The surface this nanobody covers is a mostly helical face of a tetratricopeptide repeat protein from Rhodobacterales, where nonpolar side chains lie among tyrosines, histidines and a few charged groups.

Target sequence: MLRTLVRATAVFLVMALPAAAQDTGVDEEMQQIATAVEGLHEKAEAGNAKAAFYLSSLYHVGMFVSPDRQKAIDYLQAASDGGDPDGQYYLGLHHINGVDMERDVEAGTELIRAAAEAGHHAAKIAVEQHLDK

Starting nanobody: EVQLVESGGGLVQPGGSLRLSCAASGFGSDFLMMSWVRQAPGKGLEWVSYILEFADYTNYADSVKGRFTISRDNSKNTLYLQMNSLRAEDTASYYCARLFGLGPDFEVWGQGTLVTVSS

A model of the two together, with the target as the first chain:
Amino acid sequence: MLRTLVRATAVFLVMALPAAAQDTGVDEEMQQIATAVEGLHEKAEAGNAKAAFYLSSLYHVGMFVSPDRQKAIDYLQAASDGGDPDGQYYLGLHHINGVDMERDVEAGTELIRAAAEAGHHAAKIAVEQHLDK
Amino acid sequence: EVQLVESGGGLVQPGGSLRLSCAASGFGSDFLMMSWVRQAPGKGLEWVSYILEFADYTNYADSVKGRFTISRDNSKNTLYLQMNSLRAEDTASYYCARLFGLGPDFEVWGQGTLVTVSS
């Protein structure tokens, strides 16, 4: 069975149920999710770095929002600037691999080191095994 | 690299209970969703339950609501599925998955554990 088929089915079947207006329990759950996403937007615009990281992720994959690569990068930058270790790590990877931006290994390496200093586990492994040797 | 290992499957009579475990091996996994998915013999995949990381929110397919409970233990990096009041139609291979990954692995799946409900 193709994993791509499972991904689409699992996510959109559950999350597309707001059209079933007669299912009050489903409406309440979808409203809880929608409220959480709205809250992420508010918190990120107020400078919350972790909220910006989650929004970057949602726009990258198109979960609960229409996918938008530019918004994903903008929120990832905001997360990194705000010191979120996940934001620093993944922005660093974008720089190193030239994903949705010009490749810049030096800038990416600096970001991964910052994430490691902030306690990001994968970043610590990358520094210990590849960057400081 | 994250690997997922399911356990806890087996043969059980209707009305019985089982608890499935899914241990993640490896470090640092940033996935937006953790889920249980099942496949009955000769059938397609059916979503069972999920947890959304960013919302601390869980949900269930209608076919299992009130009988199954998804939970996690972050200190052990383990996802659980408590299955009560099992029925023959719950017979399936149960897979755990971490979905919508932010790193090089967009999704990671376990190999599955077989649950057989038979009288």

Every structure and every change in binding described here comes from calculation, not experiment. Numbering runs sequentially along each chain, with no antibody scheme, and residues belong to the binder unless marked as the target's. Each candidate is compared with the parent sequence, the best design up to that point.

## Positions 32 and 54

What comes of L to I at position 32 and F to I at position 54? In CDR1, L32 lies against target S57, L58 and M63, while F54 in CDR2 meets target L40, Y54, L58 and F64.

Predicted binding is reduced, and the parent sequence stays. The candidate cannot be placed reliably on the target, so there are no contacts to explain the loss.

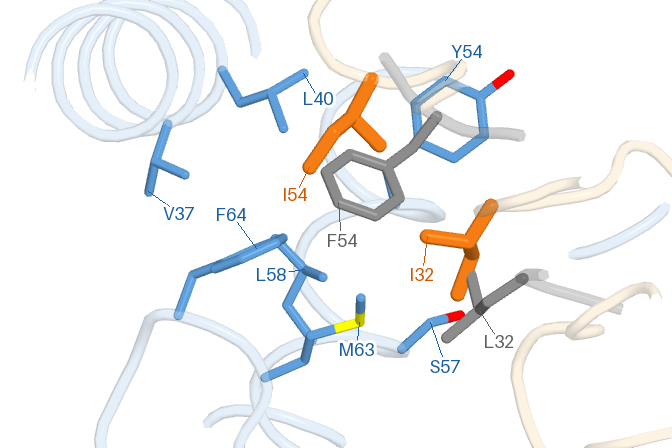
L to I at position 32 and F to I at position 54, with old side chains gray, new ones orange and target residues, including L58 and F64, blue. Dashes in these pictures mark polar contacts in a single prediction; only those that persist from model to model count as bonds in the text.

## Positions 100 and 102

How does CDR3 respond to F to L at position 100 and L to F at position 102? F100 touches target M63, and L102 touches target F53, S57 and Y90.

The calculation favors the swap, and both replacements are kept. In a shifted pose, L100 meets target F53 and Y90, and its backbone hydrogen-bonds to target S57. F102 nestles among target F53, S56, S57, H60, L76, Y90 and H94, a pocket that a ring may fill better than leucine.

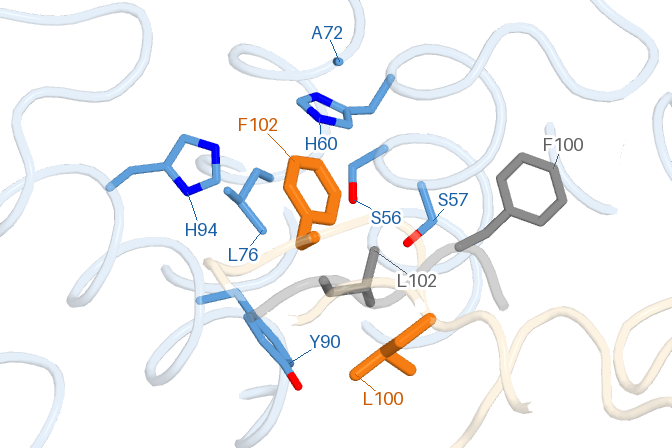
F to L at position 100 and L to F at position 102, near target S57, H60 and Y90.

## Positions 28 and 30

What follows from G to Y at position 28 and D to S at position 30, both in CDR1? G28 grazes target H121. D30 forms a salt bridge with target K50 and a hydrogen bond with target Y54, but sits near the negative target D86.

This candidate scores above the parent sequence and takes its place. Y28 rests on target H121, and S30 hydrogen-bonds to target K50 and D86, though L100 loses its backbone bond. Relief of charge repulsion, added packing or both may be responsible.

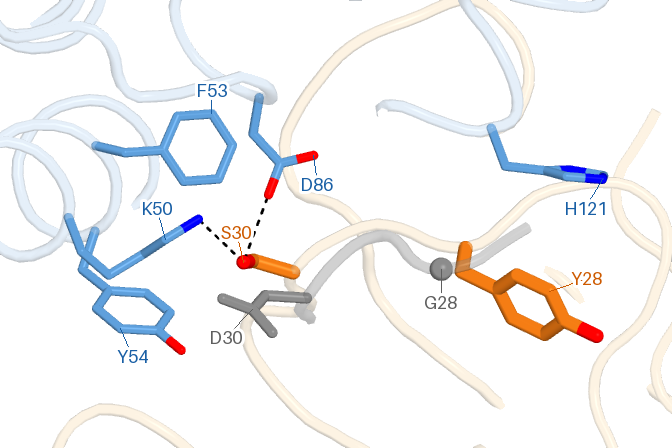
G to Y at position 28 and D to S at position 30, with target K50, D86 and H121.

## Positions 28 and 102

What happens with Y to F at position 28 and F to Y at position 102? Y28 leans on target H121, and F102 occupies the pocket around target H60 and Y90.

The pair is disfavored by the calculation and dropped. F28 meets target G119 instead. Y102 hydrogen-bonds to target S56 but loses target F53 and H94, and F106 leaves target V61. The lost packing may outweigh the new bond.

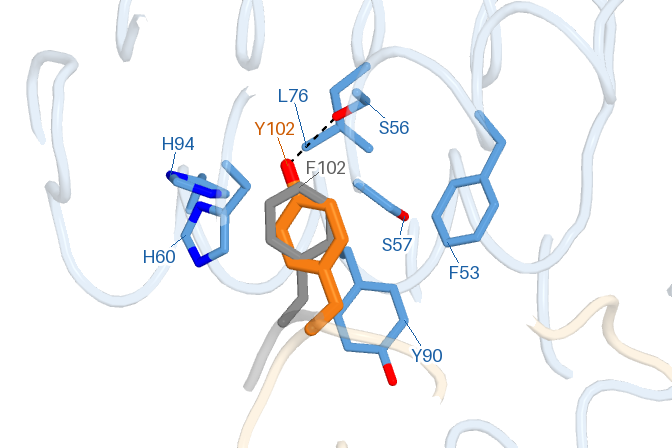
F to Y at position 102, among target F53, S56 and H94.

## Positions 99 and 102

How does F to Y at position 102 fare alongside L to I at position 99? F102 sits in its pocket, and L99, also in CDR3, only brushes target M63.

Predicted binding is essentially unchanged, so the parent sequence remains. Y102 keeps the pocket contacts and bonds to target S56, I99 has no lasting contact, and Y57 loses its hydrogen bond to target E29. Tyrosine seems tolerable here, which hints that position 28 contributes to the previous loss.

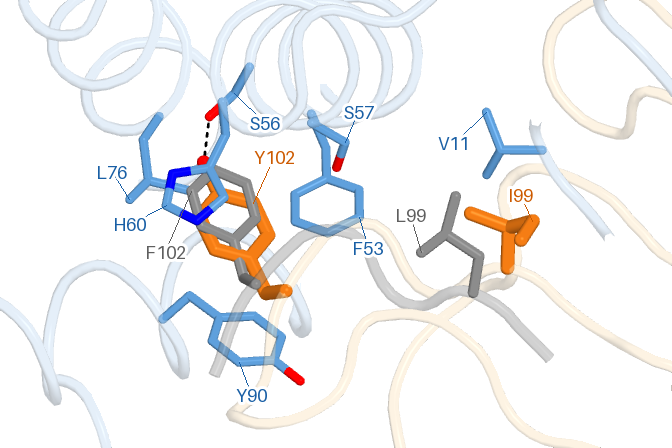
L to I at position 99 and F to Y at position 102, with target V11, S56 and Y90.

## Positions 32 and 35

What is the effect of L to F at position 32 and S to R at position 35? L32 contacts target S57, L58 and M63, while S35, also in CDR1, has no regular target partner.

The candidate scores far below the parent sequence and is discarded. No dependable pose emerges. Both side chains grow, so crowding is plausible, but neither can be singled out.

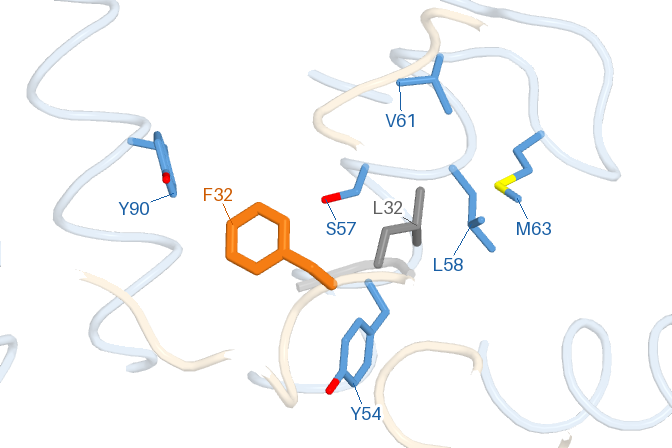
L to F at position 32, laid onto the earlier design's pose beside target S57, L58 and M63.

## Positions 27 and 28

What about F to W at position 27 and Y to D at position 28? In CDR1, F27 skims target H121 and Y28 presses against it.

Together they are predicted to diminish binding, and neither is kept. The binder moves, and W27 hydrogen-bonds to target H121. D28 gives up the tyrosine's packing and brings a negative charge near target D86, which probably repels it.

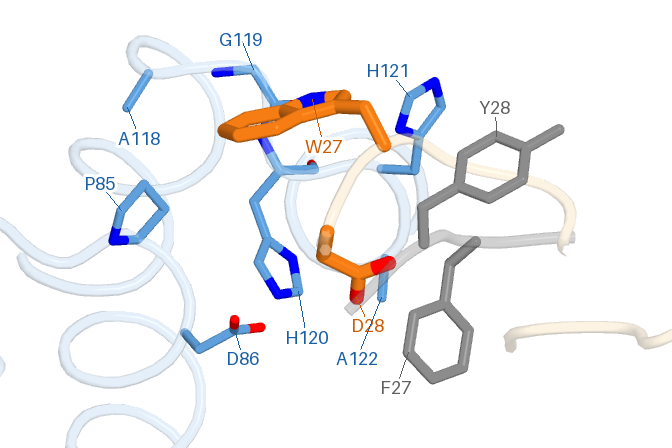
F to W at position 27 and Y to D at position 28, near target D86 and H121.

## Positions 53 and 107

Where do E to D at position 53 and E to F at position 107 lead? E53 in CDR2 hardly reaches target Y54, and E107 in CDR3 lies on target T9.

Predicted binding is improved, making this the parent sequence. D53 packs against target Y54 and hydrogen-bonds to it, while F107 covers target A10, V11 and V14. F54 also gains target V37, and L100 regains its backbone bond. The nonpolar helix plausibly prefers a ring to a charge, although either replacement could supply the gain.

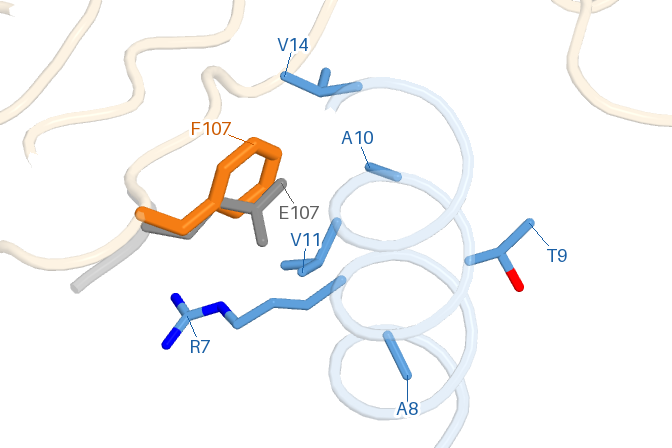
E to F at position 107, beside target A10, V11 and V14.

## Position 57

What does Y to I at position 57 do on its own? This CDR2 tyrosine lies along target E29, Q32 and I33.

The candidate is superior by the score and is carried forward. The pose adjusts, with I57 touching target Q32 and I33. A compact side chain may seat better on this helix, but the contacts alone do not explain the gain.

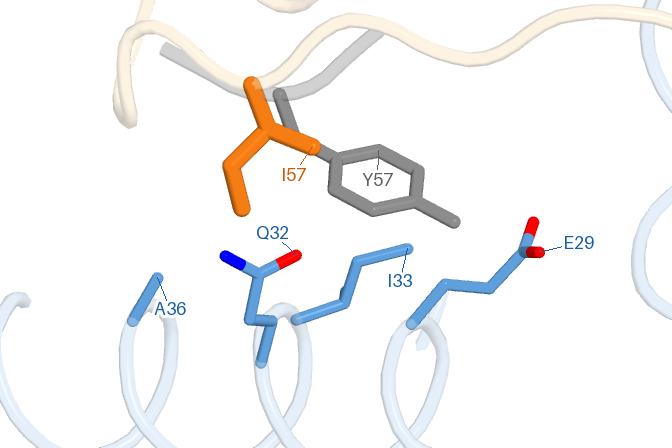
Y to I at position 57, with target E29, Q32 and I33.

## Positions 53 and 59

How do D to Y at position 53 and N to K at position 59 play out? In CDR2, D53 hydrogen-bonds to target Y54, and N59 to target E29.

The calculation disfavors them, and the parent sequence stands. Both bonds vanish as the pose changes. Y53 scarcely meets target Y54, and K59 touches target E29 without forming a salt bridge. Short polar groups may suit this geometry better.

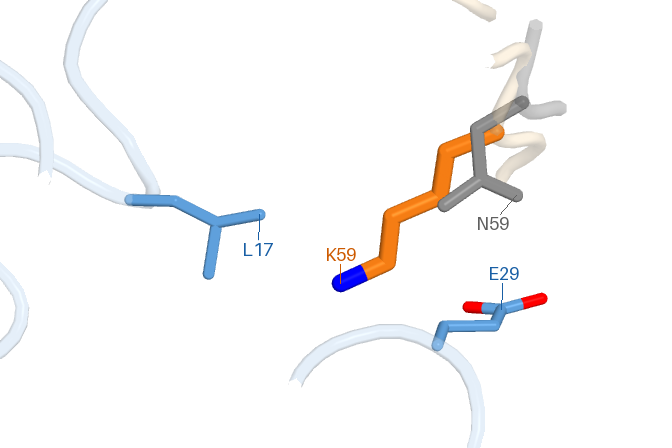
N to K at position 59, near target L17 and E29.

## Position 105

Does D to T at position 105 make a difference? D105, in CDR3, makes only glancing contact with target Y90.

Predicted binding is reduced, so aspartate stays. T105 has no stable contact, and the binder shifts, losing packing on target A10, V37 and Y54. Aspartate may act indirectly by shaping the loop.

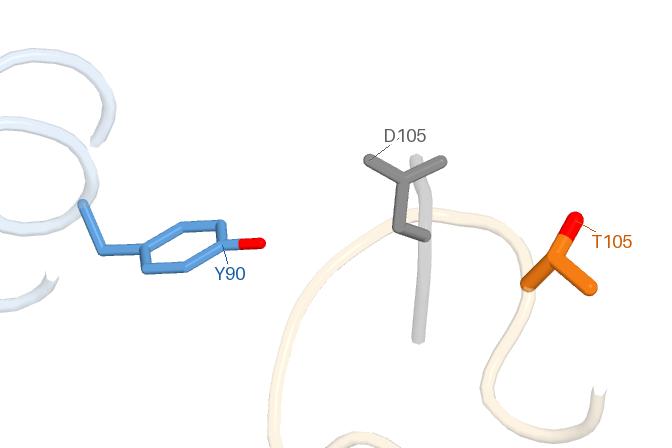
D to T at position 105, with target Y90.

## Positions 30 and 54

What results from S to D at position 30 and F to G at position 54? S30 bonds to target K50 and D86, and F54 sits among target V37, L40, Y54 and F64.

The candidate is far inferior by the score and is set aside. Its placement is uncertain, but chemistry suggests two costs: an acid returns near target D86, and glycine leaves a hydrophobic patch uncovered.

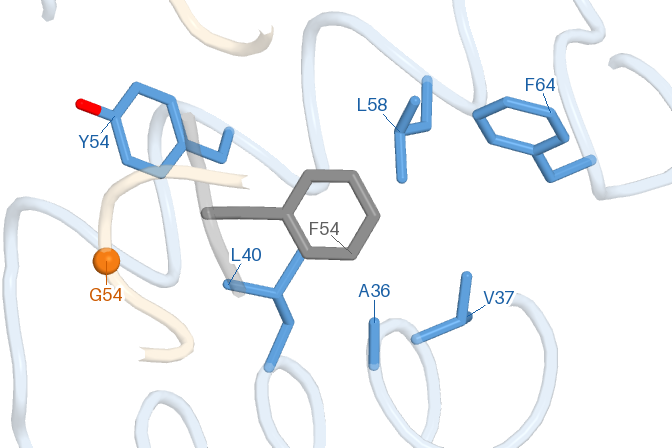
F to G at position 54, among target V37, L40, Y54 and F64.

## Position 99

What changes with L to V at position 99? In the present parent sequence, L99 packs against target M15 and M63.

The candidate scores below the parent sequence, and leucine is retained. V99 holds no steady contact, and although new contacts form elsewhere, framework L45 and W47 lose target A10 and P18, respectively. Valine is probably too short to reach the methionines.

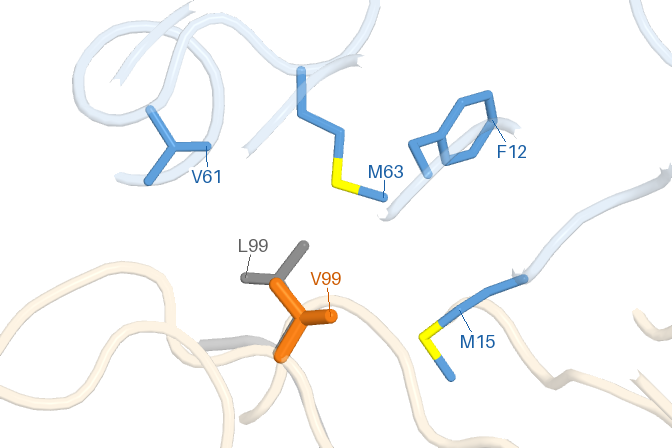
L to V at position 99, near target M15 and M63.

## Positions 99 and 105

How do L to I at position 99 and D to S at position 105 fare? L99 spans target M15 and M63, and D105 lightly touches target Y90.

The pair is predicted to diminish binding and is not adopted. In an altered pose, I99 keeps target M63 but trades target M15 for L5, and S105 has no consistent partner. Isoleucine appears earlier in a neutral candidate, so losing D105 may matter more, though the parent sequence differs.

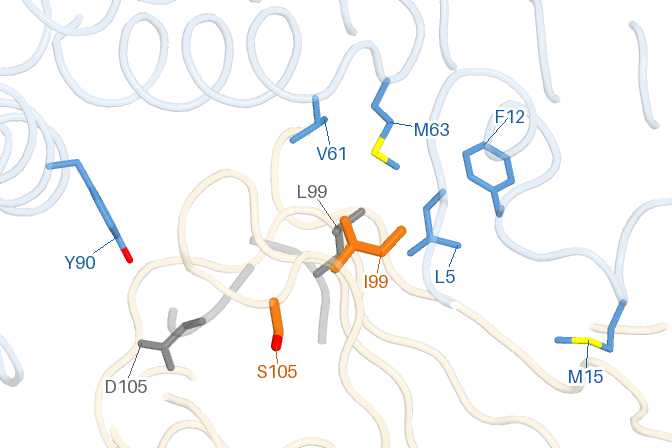
L to I at position 99 and D to S at position 105, with target L5, M15, M63 and Y90.

## Positions 27 and 54

What do F to W at position 27 and F to L at position 54 bring? F27 just reaches target H121, while F54 contacts target V37, L40, Y54 and F64.

Predicted binding is greatly reduced, and the parent sequence stays. No trustworthy pose is found. Leucine may be unable to stand in for the flat ring, but W27 could share the blame.

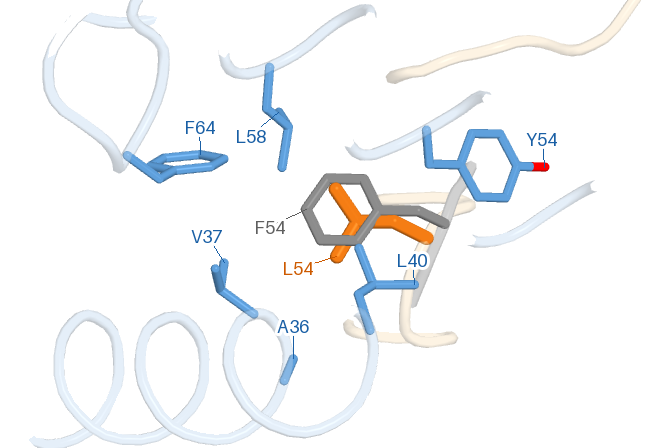
F to L at position 54, beside target L40, Y54 and F64.

## Glycine at positions 30 and 54

What happens with S to G at position 30 and F to G at position 54? S30 links target K50 and D86, and F54 covers the patch around target L40 and F64.

The calculation strongly disfavors this candidate, which is dropped. It has no reliable pose. Removing both side chains presumably costs hydrogen bonds and packing, and may loosen the loops.

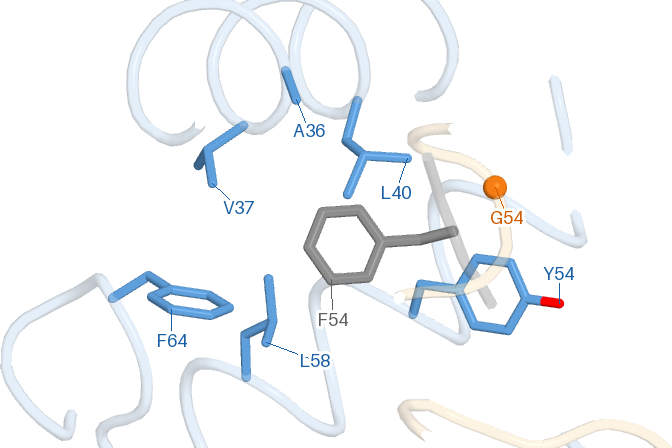
F to G at position 54, with target V37, L40 and F64.

## What does this target want from a binder?

The best design is the candidate that introduces I57, which also carries Y28, S30, D53, L100, F102 and F107. It scores far above the start, and its interface is predicted with moderate confidence.

Final sequence: EVQLVESGGGLVQPGGSLRLSCAASGFYSSFLMMSWVRQAPGKGLEWVSYILDFADITNYADSVKGRFTISRDNSKNTLYLQMNSLRAEDTASYYCARLLGFGPDFFVWGQGTLVTVSS

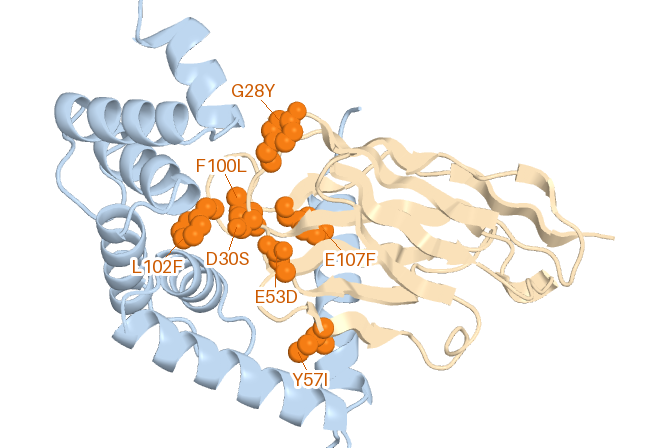
The whole final complex, with the target pale blue, the binder pale orange and side chains that differ from the start as orange spheres.

The predictions favor aromatic rings at three sites: F54 on target V37, L40, Y54 and F64; F102 in the pocket around target H60, L76 and Y90; and F107, which ends up on target V11, F12 and M15. Aliphatic side chains fill in around them, with L32 on target L58 and M63, I57 on target I33, L99 on target M15 and M63, and L100 on target F53 and Y90. Short polar residues supply hydrogen bonds: S30 to target K50 and D86, D53 to target Y54, and N59 to target E29.

The calculations argue against acids near target D86, smaller side chains at 54, added bulk at 32 and 35 together, valine at 99, and replacing Y28 or D105. Only positions 57, 99 and 105 are tested singly, so the other preferences are inferred from paired replacements and modelled contacts.